Biochemist: The target is a cysteine methyltransferase from Gryllotalpicola: MLPAHGLRAGRRDQLRRHHRQARPVSRAADNDRRGLREYEAAGQFEADAFAEAVLDIVAQIPPGLVMSYGGIAAELGSRASRQVGKVMAHYGSEVPWWRVVHSDGRPADGHEDEALASYRAEGTPLRHSPSGYRIAMRDATWRR

The starting antibody Fv, with chains H: and L: each numbered sequentially, is: VH: QVQLQESGPGLVKPSQTLSLTCSFSGFSASSPRYVVGWIRQPSGKGLEWLAYILYEEGNYYNPSLKSRLTISKDTSKNQVSLKITSVTAADTAVYFCARVRLGRFDYWGQGTLVTVSS VL: DIQMTQSTSSLSASVGDRVTITCRASQRIDGSLAWYQQKPGKAVKLLIYYASSLESGVPSRFSGSGSGTDYTLTISSLQQEDFATYFCQQSDYFPPTFGQGTKLEIK

In silico complex, binder last:
Amino acid sequence: MLPAHGLRAGRRDQLRRHHRQARPVSRAADNDRRGLREYEAAGQFEADAFAEAVLDIVAQIPPGLVMSYGGIAAELGSRASRQVGKVMAHYGSEVPWWRVVHSDGRPADGHEDEALASYRAEGTPLRHSPSGYRIAMRDATWRR
Amino acid sequence: QVQLQESGPGLVKPSQTLSLTCSFSGFSASSPRYVVGWIRQPSGKGLEWLAYILYEEGNYYNPSLKSRLTISKDTSKNQVSLKITSVTAADTAVYFCARVRLGRFDYWGQGTLVTVSS
Amino acid sequence: DIQMTQSTSSLSASVGDRVTITCRASQRIDGSLAWYQQKPGKAVKLLIYYASSLESGVPSRFSGSGSGTDYTLTISSLQQEDFATYFCQQSDYFPPTFGQGTKLEIK
């Protein structure tokens, strides 16, 4: 049950229900880029700085555009898209979380229907897929 | 220097709508990163989170109160407002606004007492 | 919702005492636990975040500890200005929730 690393779920069926919630870094899971290692090596203060940097990027994504977890990690000099996911899982309710998606255009896991209302409202380019819909990443990816 | 200050009506009659305003400085309501929230404290009791507001009309509400709450902001004035409809004596409390950072409330206003007269 | 319980509503203590205030979560949380100090008529002050990290400008006599469901705030040598009400707050699960508070009074 513990979603220490998962996105927090919200309920649907009300207008203006784009509130999401959605939770904790592993230093041992990453043998990554210099940026992330420097962040972890500086201790707890730098863990805050990584989370702040992730959220700062997400907060700047314009309506109708998205970034992938990996794209955000790359902007921070890191391969650690899983660590971006952890930040989103803990603090996603502080930012427009639906604008962070998988690189293949899947919305945040478990939030596909909630996010769809936001994509429709913002004019986010979508495409059909066998399982419902995907973000049209060629047209929707924000380039900073 | 980050500062927040609440203003409210002091006294509200039952069944009316309570309106509160948070004015802040030292950060901008138009900043895409900073989140402002509302917390209340009934006399002699604990703190209860009410709502957050995001930069772009993303609003989050305490599920137990969501049907009565509306949060909004005026970025040109660096202000955030909260409305609570259909108030009862249970809504008598000190109301605080606070800045949210990484799940914690790092700067608070001094609070404003609202009494729902019965 | 995660209930945060501070089982002691009021503590009496003298200047110089070591004081411990406890907070229990209704289910395991992952350490995103903050402590706040409240004095009448004043803005609430953040003391501790992430269970044990001291907020900038907070005196070193304050410390926090705990994991899972059980968390504590310790004041190692109580000062006159520390008489206040103390609240814990979790942010691992939505919605954020607070304890009912522990009032620290002069003995």

Structural biologist: Nothing here is measured; all structures and effects on binding are predictions.

Biochemist: The first trial is H:Y60F/L:D92L. H:Tyr60 rests against target Ser93 and hydrogen-bonds to Trp97, while L:Asp92 grazes target Arg8 and His90. Is this favourable or unfavourable for binding?

Structural biologist: Unfavourable, by prediction. No reliable binding pose emerges. Losing the tyrosine hydroxyl may cost the Trp97 bond, but either edit could be responsible.

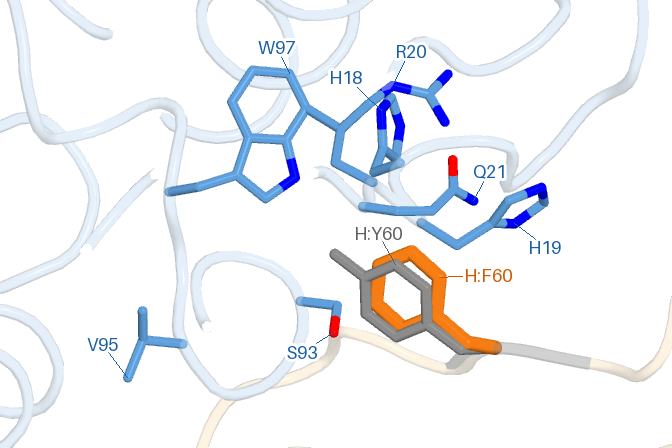
H:Y60F on the earlier pose, with the old side chain gray, the new one orange, and target residues, including Ser93 and Trp97, blue. The close-ups each come from a single predicted structure, whose polar contacts are dashed; the text follows the consensus of the predictions, so the two can differ.

Biochemist: L:Ser32 only brushes target Tyr91. Would L:S32Y leave binding unaffected?

Structural biologist: No, predicted binding rises, making this the current lead. L:Tyr32 lies against target His90 and hydrogen-bonds to it, probably thanks to its longer reach. As the pose shifts, H:Arg33 meets target Ala59, while L:Tyr50 loses its hydrogen bonds to Asp48 and Tyr91.

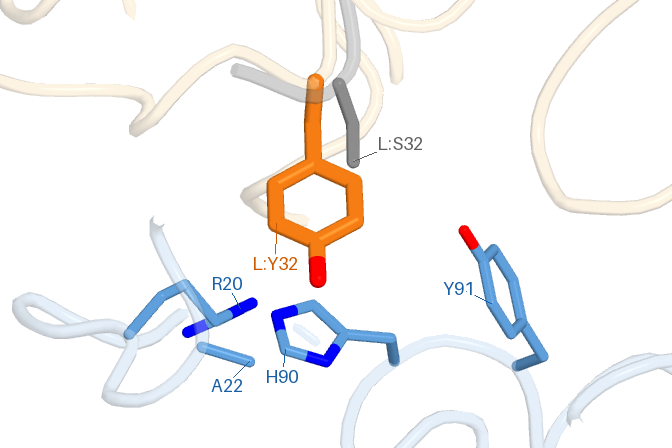
L:S32Y beside target His90 and Tyr91, on the new pose.

Biochemist: H:Arg101 forms a salt bridge with target Glu52. H:Leu102 nestles against target Asp48, Glu52 and Tyr91, with a backbone hydrogen bond to Glu94. Is H:R101L/H:L102E a worse binder than the current lead?

Structural biologist: Yes, it is predicted to bind far worse, with no dependable pose. Removing a positive charge and adding a negative one probably creates repulsion at this acidic patch.

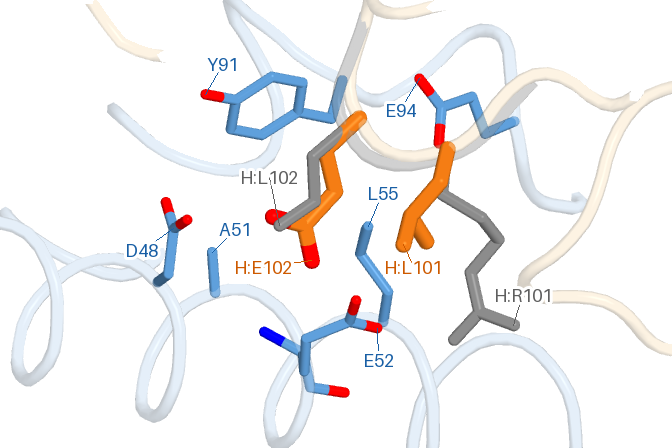
H:R101L/H:L102E on the earlier pose, near target Asp48, Glu52 and Tyr91.

Biochemist: H:R101N/L:Y50D replaces the same arginine, plus a tyrosine touching target Gln44. Favourable or unfavourable?

Structural biologist: Strongly unfavourable in the prediction. The new contacts are uncertain, but again the binder becomes more negative opposite an acidic surface.

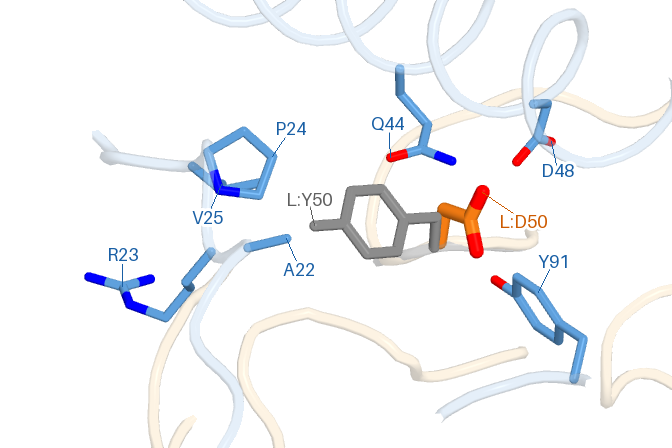
L:Y50D on the earlier pose, near target Gln44 and Asp48.

Biochemist: H:Tyr55 has no consistent target contact, while H:Glu56 forms a salt bridge with target Arg99. Would H:Y55P/H:E56G leave binding unaffected?

Structural biologist: No, binding is expected to drop. Neither new residue holds the target, and in the shifted pose H:Arg33 trades target Ala59 for a bridge to Glu94. The lost Arg99 pairing may matter, and proline and glycine could also reshape the loop.

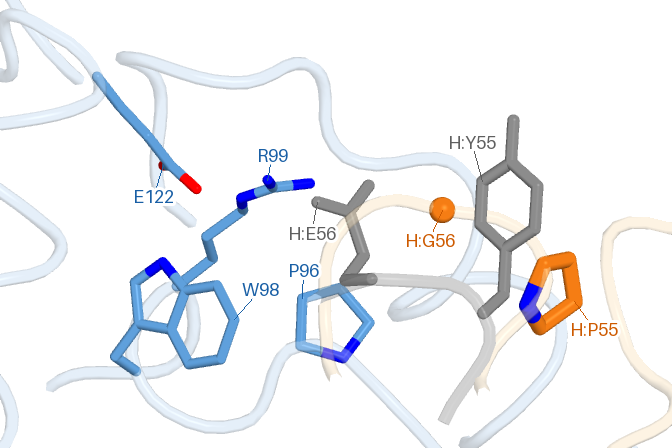
H:Y55P/H:E56G with target Pro96, Trp98 and Arg99.

Biochemist: H:L102W/L:F94Y changes the leucine against target Asp48, Glu52 and Tyr91, and a phenylalanine touching target Leu15. Does it bind worse than the current lead?

Structural biologist: Yes, far worse by prediction, and it cannot be placed reliably. Tryptophan may be too bulky for the leucine's site, though its effect isn't isolated.

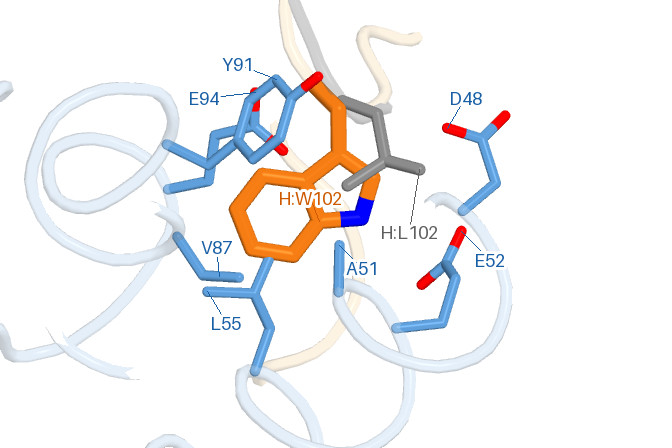
H:L102W on the earlier pose, among target Asp48, Glu52 and Tyr91.

Biochemist: H:Arg33 bridges to target Glu52 and Asp56 and touches Leu55 and Ala59. Is H:R33F/H:L102H, which also replaces that same leucine, favourable or unfavourable?

Structural biologist: Very unfavourable, as computed, with no trustworthy pose. Phenylalanine cannot form those salt bridges, and polar histidine may be a poor substitute for leucine.

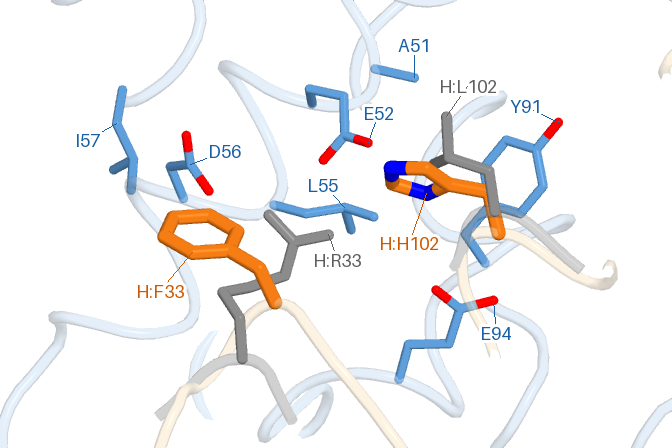
H:R33F/H:L102H on the earlier pose, near target Glu52, Asp56 and Tyr91.

Biochemist: H:Leu54 contacts target Glu94 and Val95, and L:Tyr93 leans on target Arg17. Would H:L54A/L:Y93K leave binding unaffected?

Structural biologist: No, predicted binding rises greatly, and both edits join the current lead. H:Ala54 keeps the Glu94 contact, while L:Lys93 has no steady partner. The pose moves, bringing H:Tyr55 onto target Val95 and Pro96. That may help, but the contacts don't fully explain so large a gain.

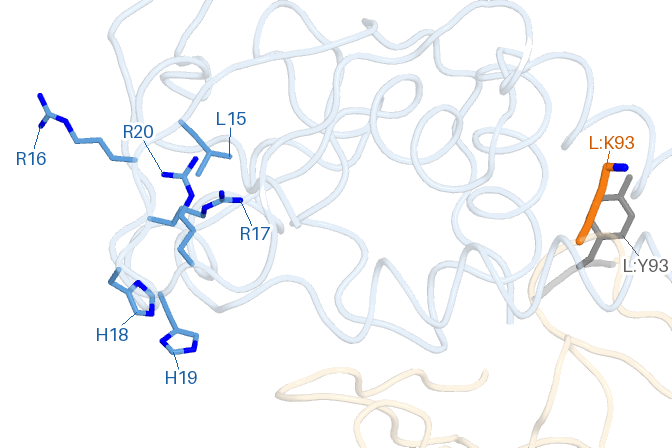
L:Y93K with target Arg16, Arg17 and His18.

Biochemist: With H:Ala54 touching target Glu94, does H:A54S make a worse binder than the current lead?

Structural biologist: No, modelled binding is about the same, so alanine stays. Serine skims target Ser93 and Glu94. H:Tyr55 leaves target Val95 and Pro96 as H:Glu56 meets Pro96, suggesting that the tyrosine's packing is replaceable.

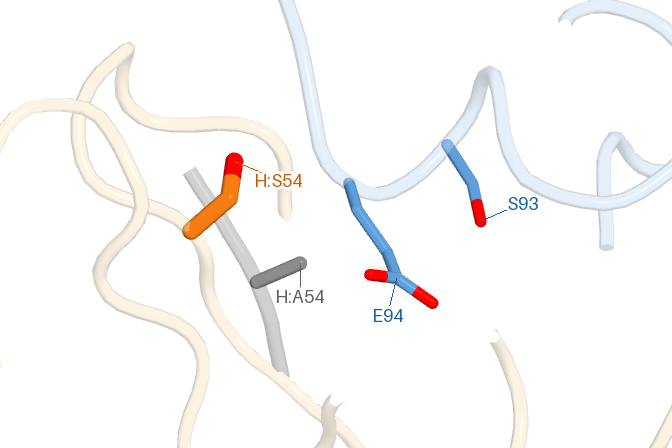
H:A54S beside target Ser93 and Glu94.

Biochemist: H:Arg33 still pairs with target Glu52 and Asp56, and H:Tyr52 touches and hydrogen-bonds to target Ser93. Is H:R33N/H:Y52Q favourable or unfavourable?

Structural biologist: The prediction is strongly unfavourable. In an altered pose, H:Asn33 hydrogen-bonds to Asp56 and H:Gln52 hardly reaches Ser93. A short, neutral amide probably cannot make up for arginine's salt bridges.

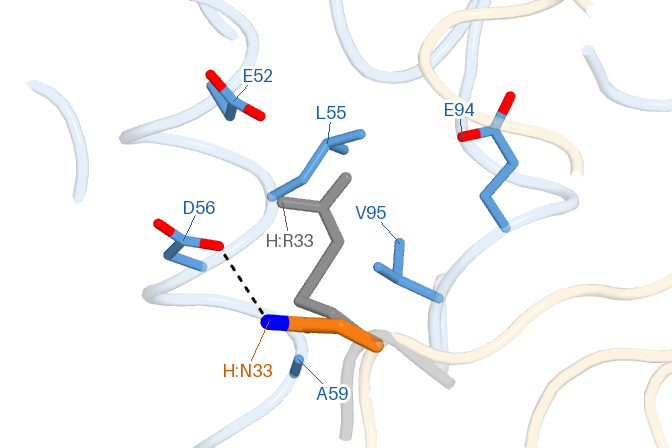
H:R33N facing target Glu52 and Asp56.

Biochemist: H:Leu102 now sits against target Asp48, Ala51, Glu52 and Tyr91, and H:Arg104 bridges to Asp48. Would H:L102Y/H:R104H leave binding unaffected?

Structural biologist: No, computed binding falls sharply. The pose shifts, and H:His104 has no stable contact. H:Tyr102 keeps the backbone bond to target Glu94, hydrogen-bonds to Glu52 and the His18 backbone, and touches His19, Leu55 and Tyr91. Neither residue holds Asp48, and the new contacts apparently don't compensate for the altered fit.

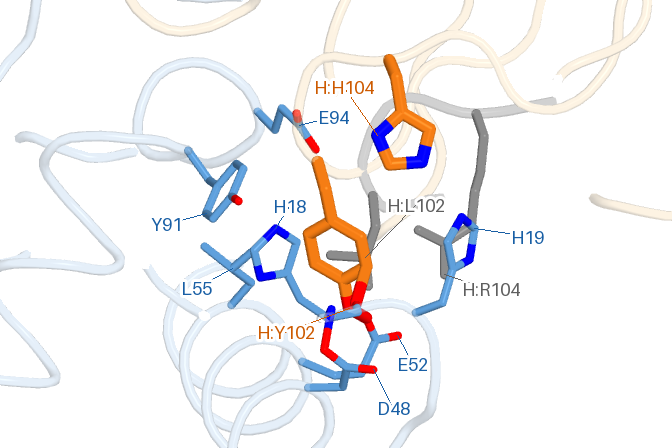
H:L102Y/H:R104H with target His18, Asp48 and Glu52.

Biochemist: H:Tyr34 has no regular target contact, and H:Tyr52 still bonds to target Ser93. Is H:Y34F/H:Y52N a worse binder than the current lead?

Structural biologist: No, it is predicted to bind better, and both edits are kept. Neither new residue steadily touches the target. A pose change brings H:Tyr60 onto target Pro3, while H:Ala54 and H:Tyr55 lose their packing. These contacts don't readily explain the gain.

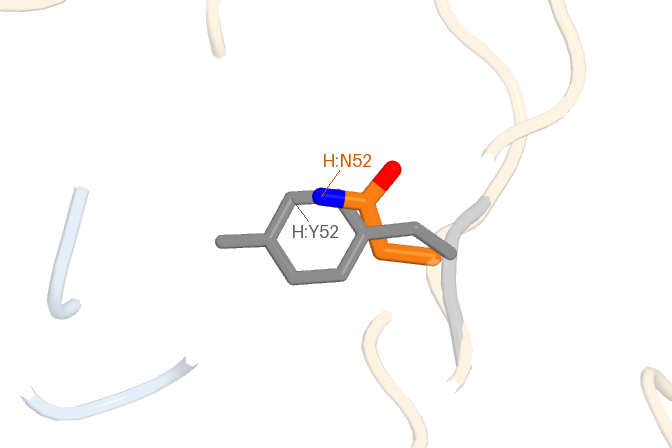
H:Y52N on the new pose, with no target residue close enough to draw.

Biochemist: H:Leu102 retains its contacts with target Asp48, Ala51, Glu52 and Tyr91. Is H:L102K favourable or unfavourable?

Structural biologist: Highly unfavourable in the model, with no convincing pose. Despite the nearby acids, this site seems to need leucine's branched, nonpolar shape more than a positive charge.

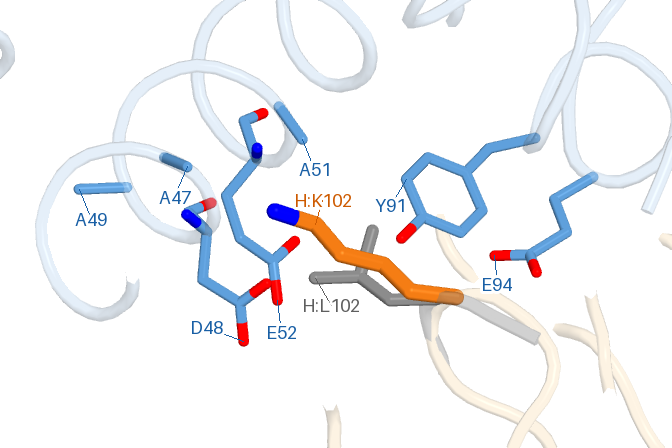
H:L102K on the earlier pose, among target Asp48, Ala51, Glu52 and Tyr91.

Biochemist: H:R33Q/H:V100K replaces the arginine bridging target Glu52 and Asp56, and a valine just grazing target Glu94. Would binding be unaffected?

Structural biologist: No, it is expected to drop steeply, and the pose is unresolved. Glutamine lacks the charge for those bridges, and a lysine elsewhere apparently cannot compensate, or does harm itself.

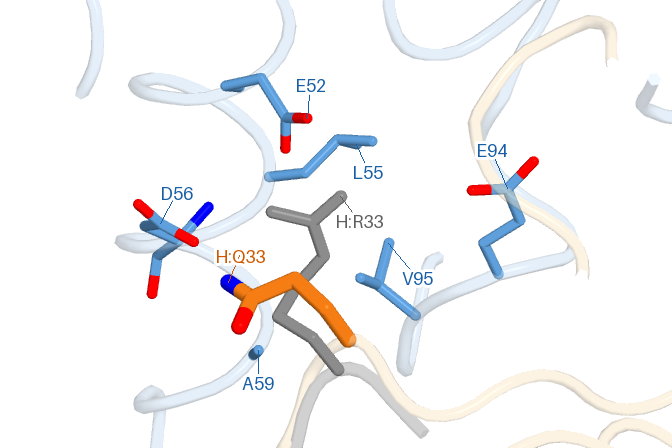
H:R33Q on the earlier pose, near target Glu52 and Asp56.

Biochemist: H:Ala54 now only brushes target Ser93 and Glu94, while H:Arg104 pairs with target Asp48. Does H:A54R/H:R104L bind worse than the current lead?

Structural biologist: No, predicted binding is about equal, and the current lead stands. H:Arg54 hydrogen-bonds to the backbone of target Ser93 and Val95 and lies against Trp98, while H:Leu104 meets target Arg12 and Gln14. In the shifted pose, H:Arg101 regains its bridge to target Glu52 and L:Tyr49 leaves Asp48. The gains may offset the losses at Asp48.

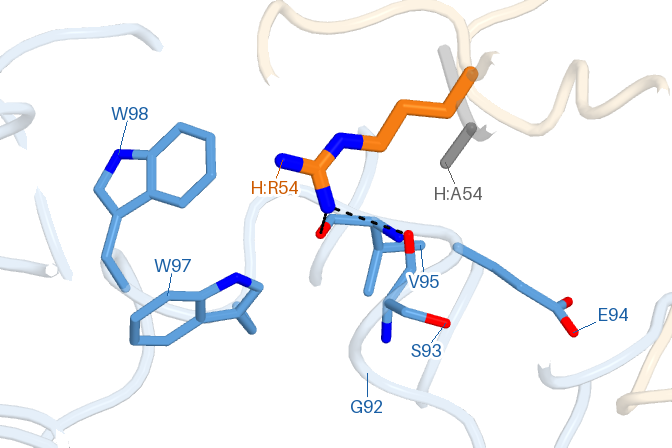
H:A54R with target Ser93, Val95 and Trp98.

Biochemist: H:L102W/H:R104Y changes the leucine beside target Ala51 and Tyr91, and the arginine paired with Asp48. Favourable or unfavourable?

Structural biologist: Strongly unfavourable, as modelled. H:Trp102 keeps most of leucine's contacts and hydrogen-bonds to target Glu52, but loses Ala51. H:Tyr104 touches target Arg20 instead of Asp48, which L:Tyr49 also leaves. The large rings plausibly force a poorer pose.

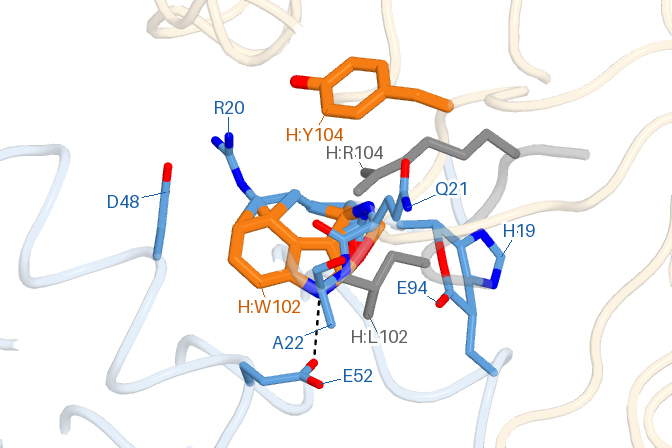
H:L102W/H:R104Y with target Arg20, Asp48 and Glu52.

Biochemist: Which design is best overall?

Structural biologist: The one carrying H:Y34F/H:Y52N/H:L54A/L:S32Y/L:Y93K, predicted to bind far better than the start, with a confidently modelled interface: VH: QVQLQESGPGLVKPSQTLSLTCSFSGFSASSPRFVVGWIRQPSGKGLEWLANIAYEEGNYYNPSLKSRLTISKDTSKNQVSLKITSVTAADTAVYFCARVRLGRFDYWGQGTLVTVSS VL: DIQMTQSTSSLSASVGDRVTITCRASQRIDGYLAWYQQKPGKAVKLLIYYASSLESGVPSRFSGSGSGTDYTLTISSLQQEDFATYFCQQSDKFPPTFGQGTKLEIK

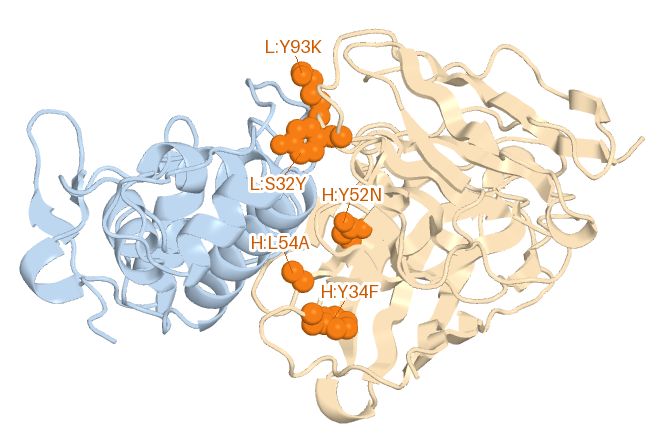
The final complex, with the target pale blue, the binder pale orange, and side chains differing from the start as orange spheres.

Biochemist: What does this target want from a binder?

Structural biologist: The predictions favour arginine at H:33, pairing with target Glu52 and Asp56, and leucine at H:102, fitting against Asp48, Ala51, Glu52 and Tyr91. Backbone hydrogen bonds from H:Leu102 and H:Gly103 hold target Glu94. Tyrosine at L:32, reaching target His90, is the only gain traced to a single edit.

Around these, H:Glu56 pairs with target Arg99, H:Tyr60 bonds to Trp97, and H:Arg104 pairs with Asp48, though that bridge looks expendable alongside H:Arg54. H:Ala54 with L:Lys93, and H:Phe34 with H:Asn52, are favoured as pairs, and serine serves about equally at H:54.

The predictions argue against adding negative charge opposite the acidic patch, neutralising H:33, or putting charged or aromatic residues at H:102, although among those edits only H:L102K appears on its own.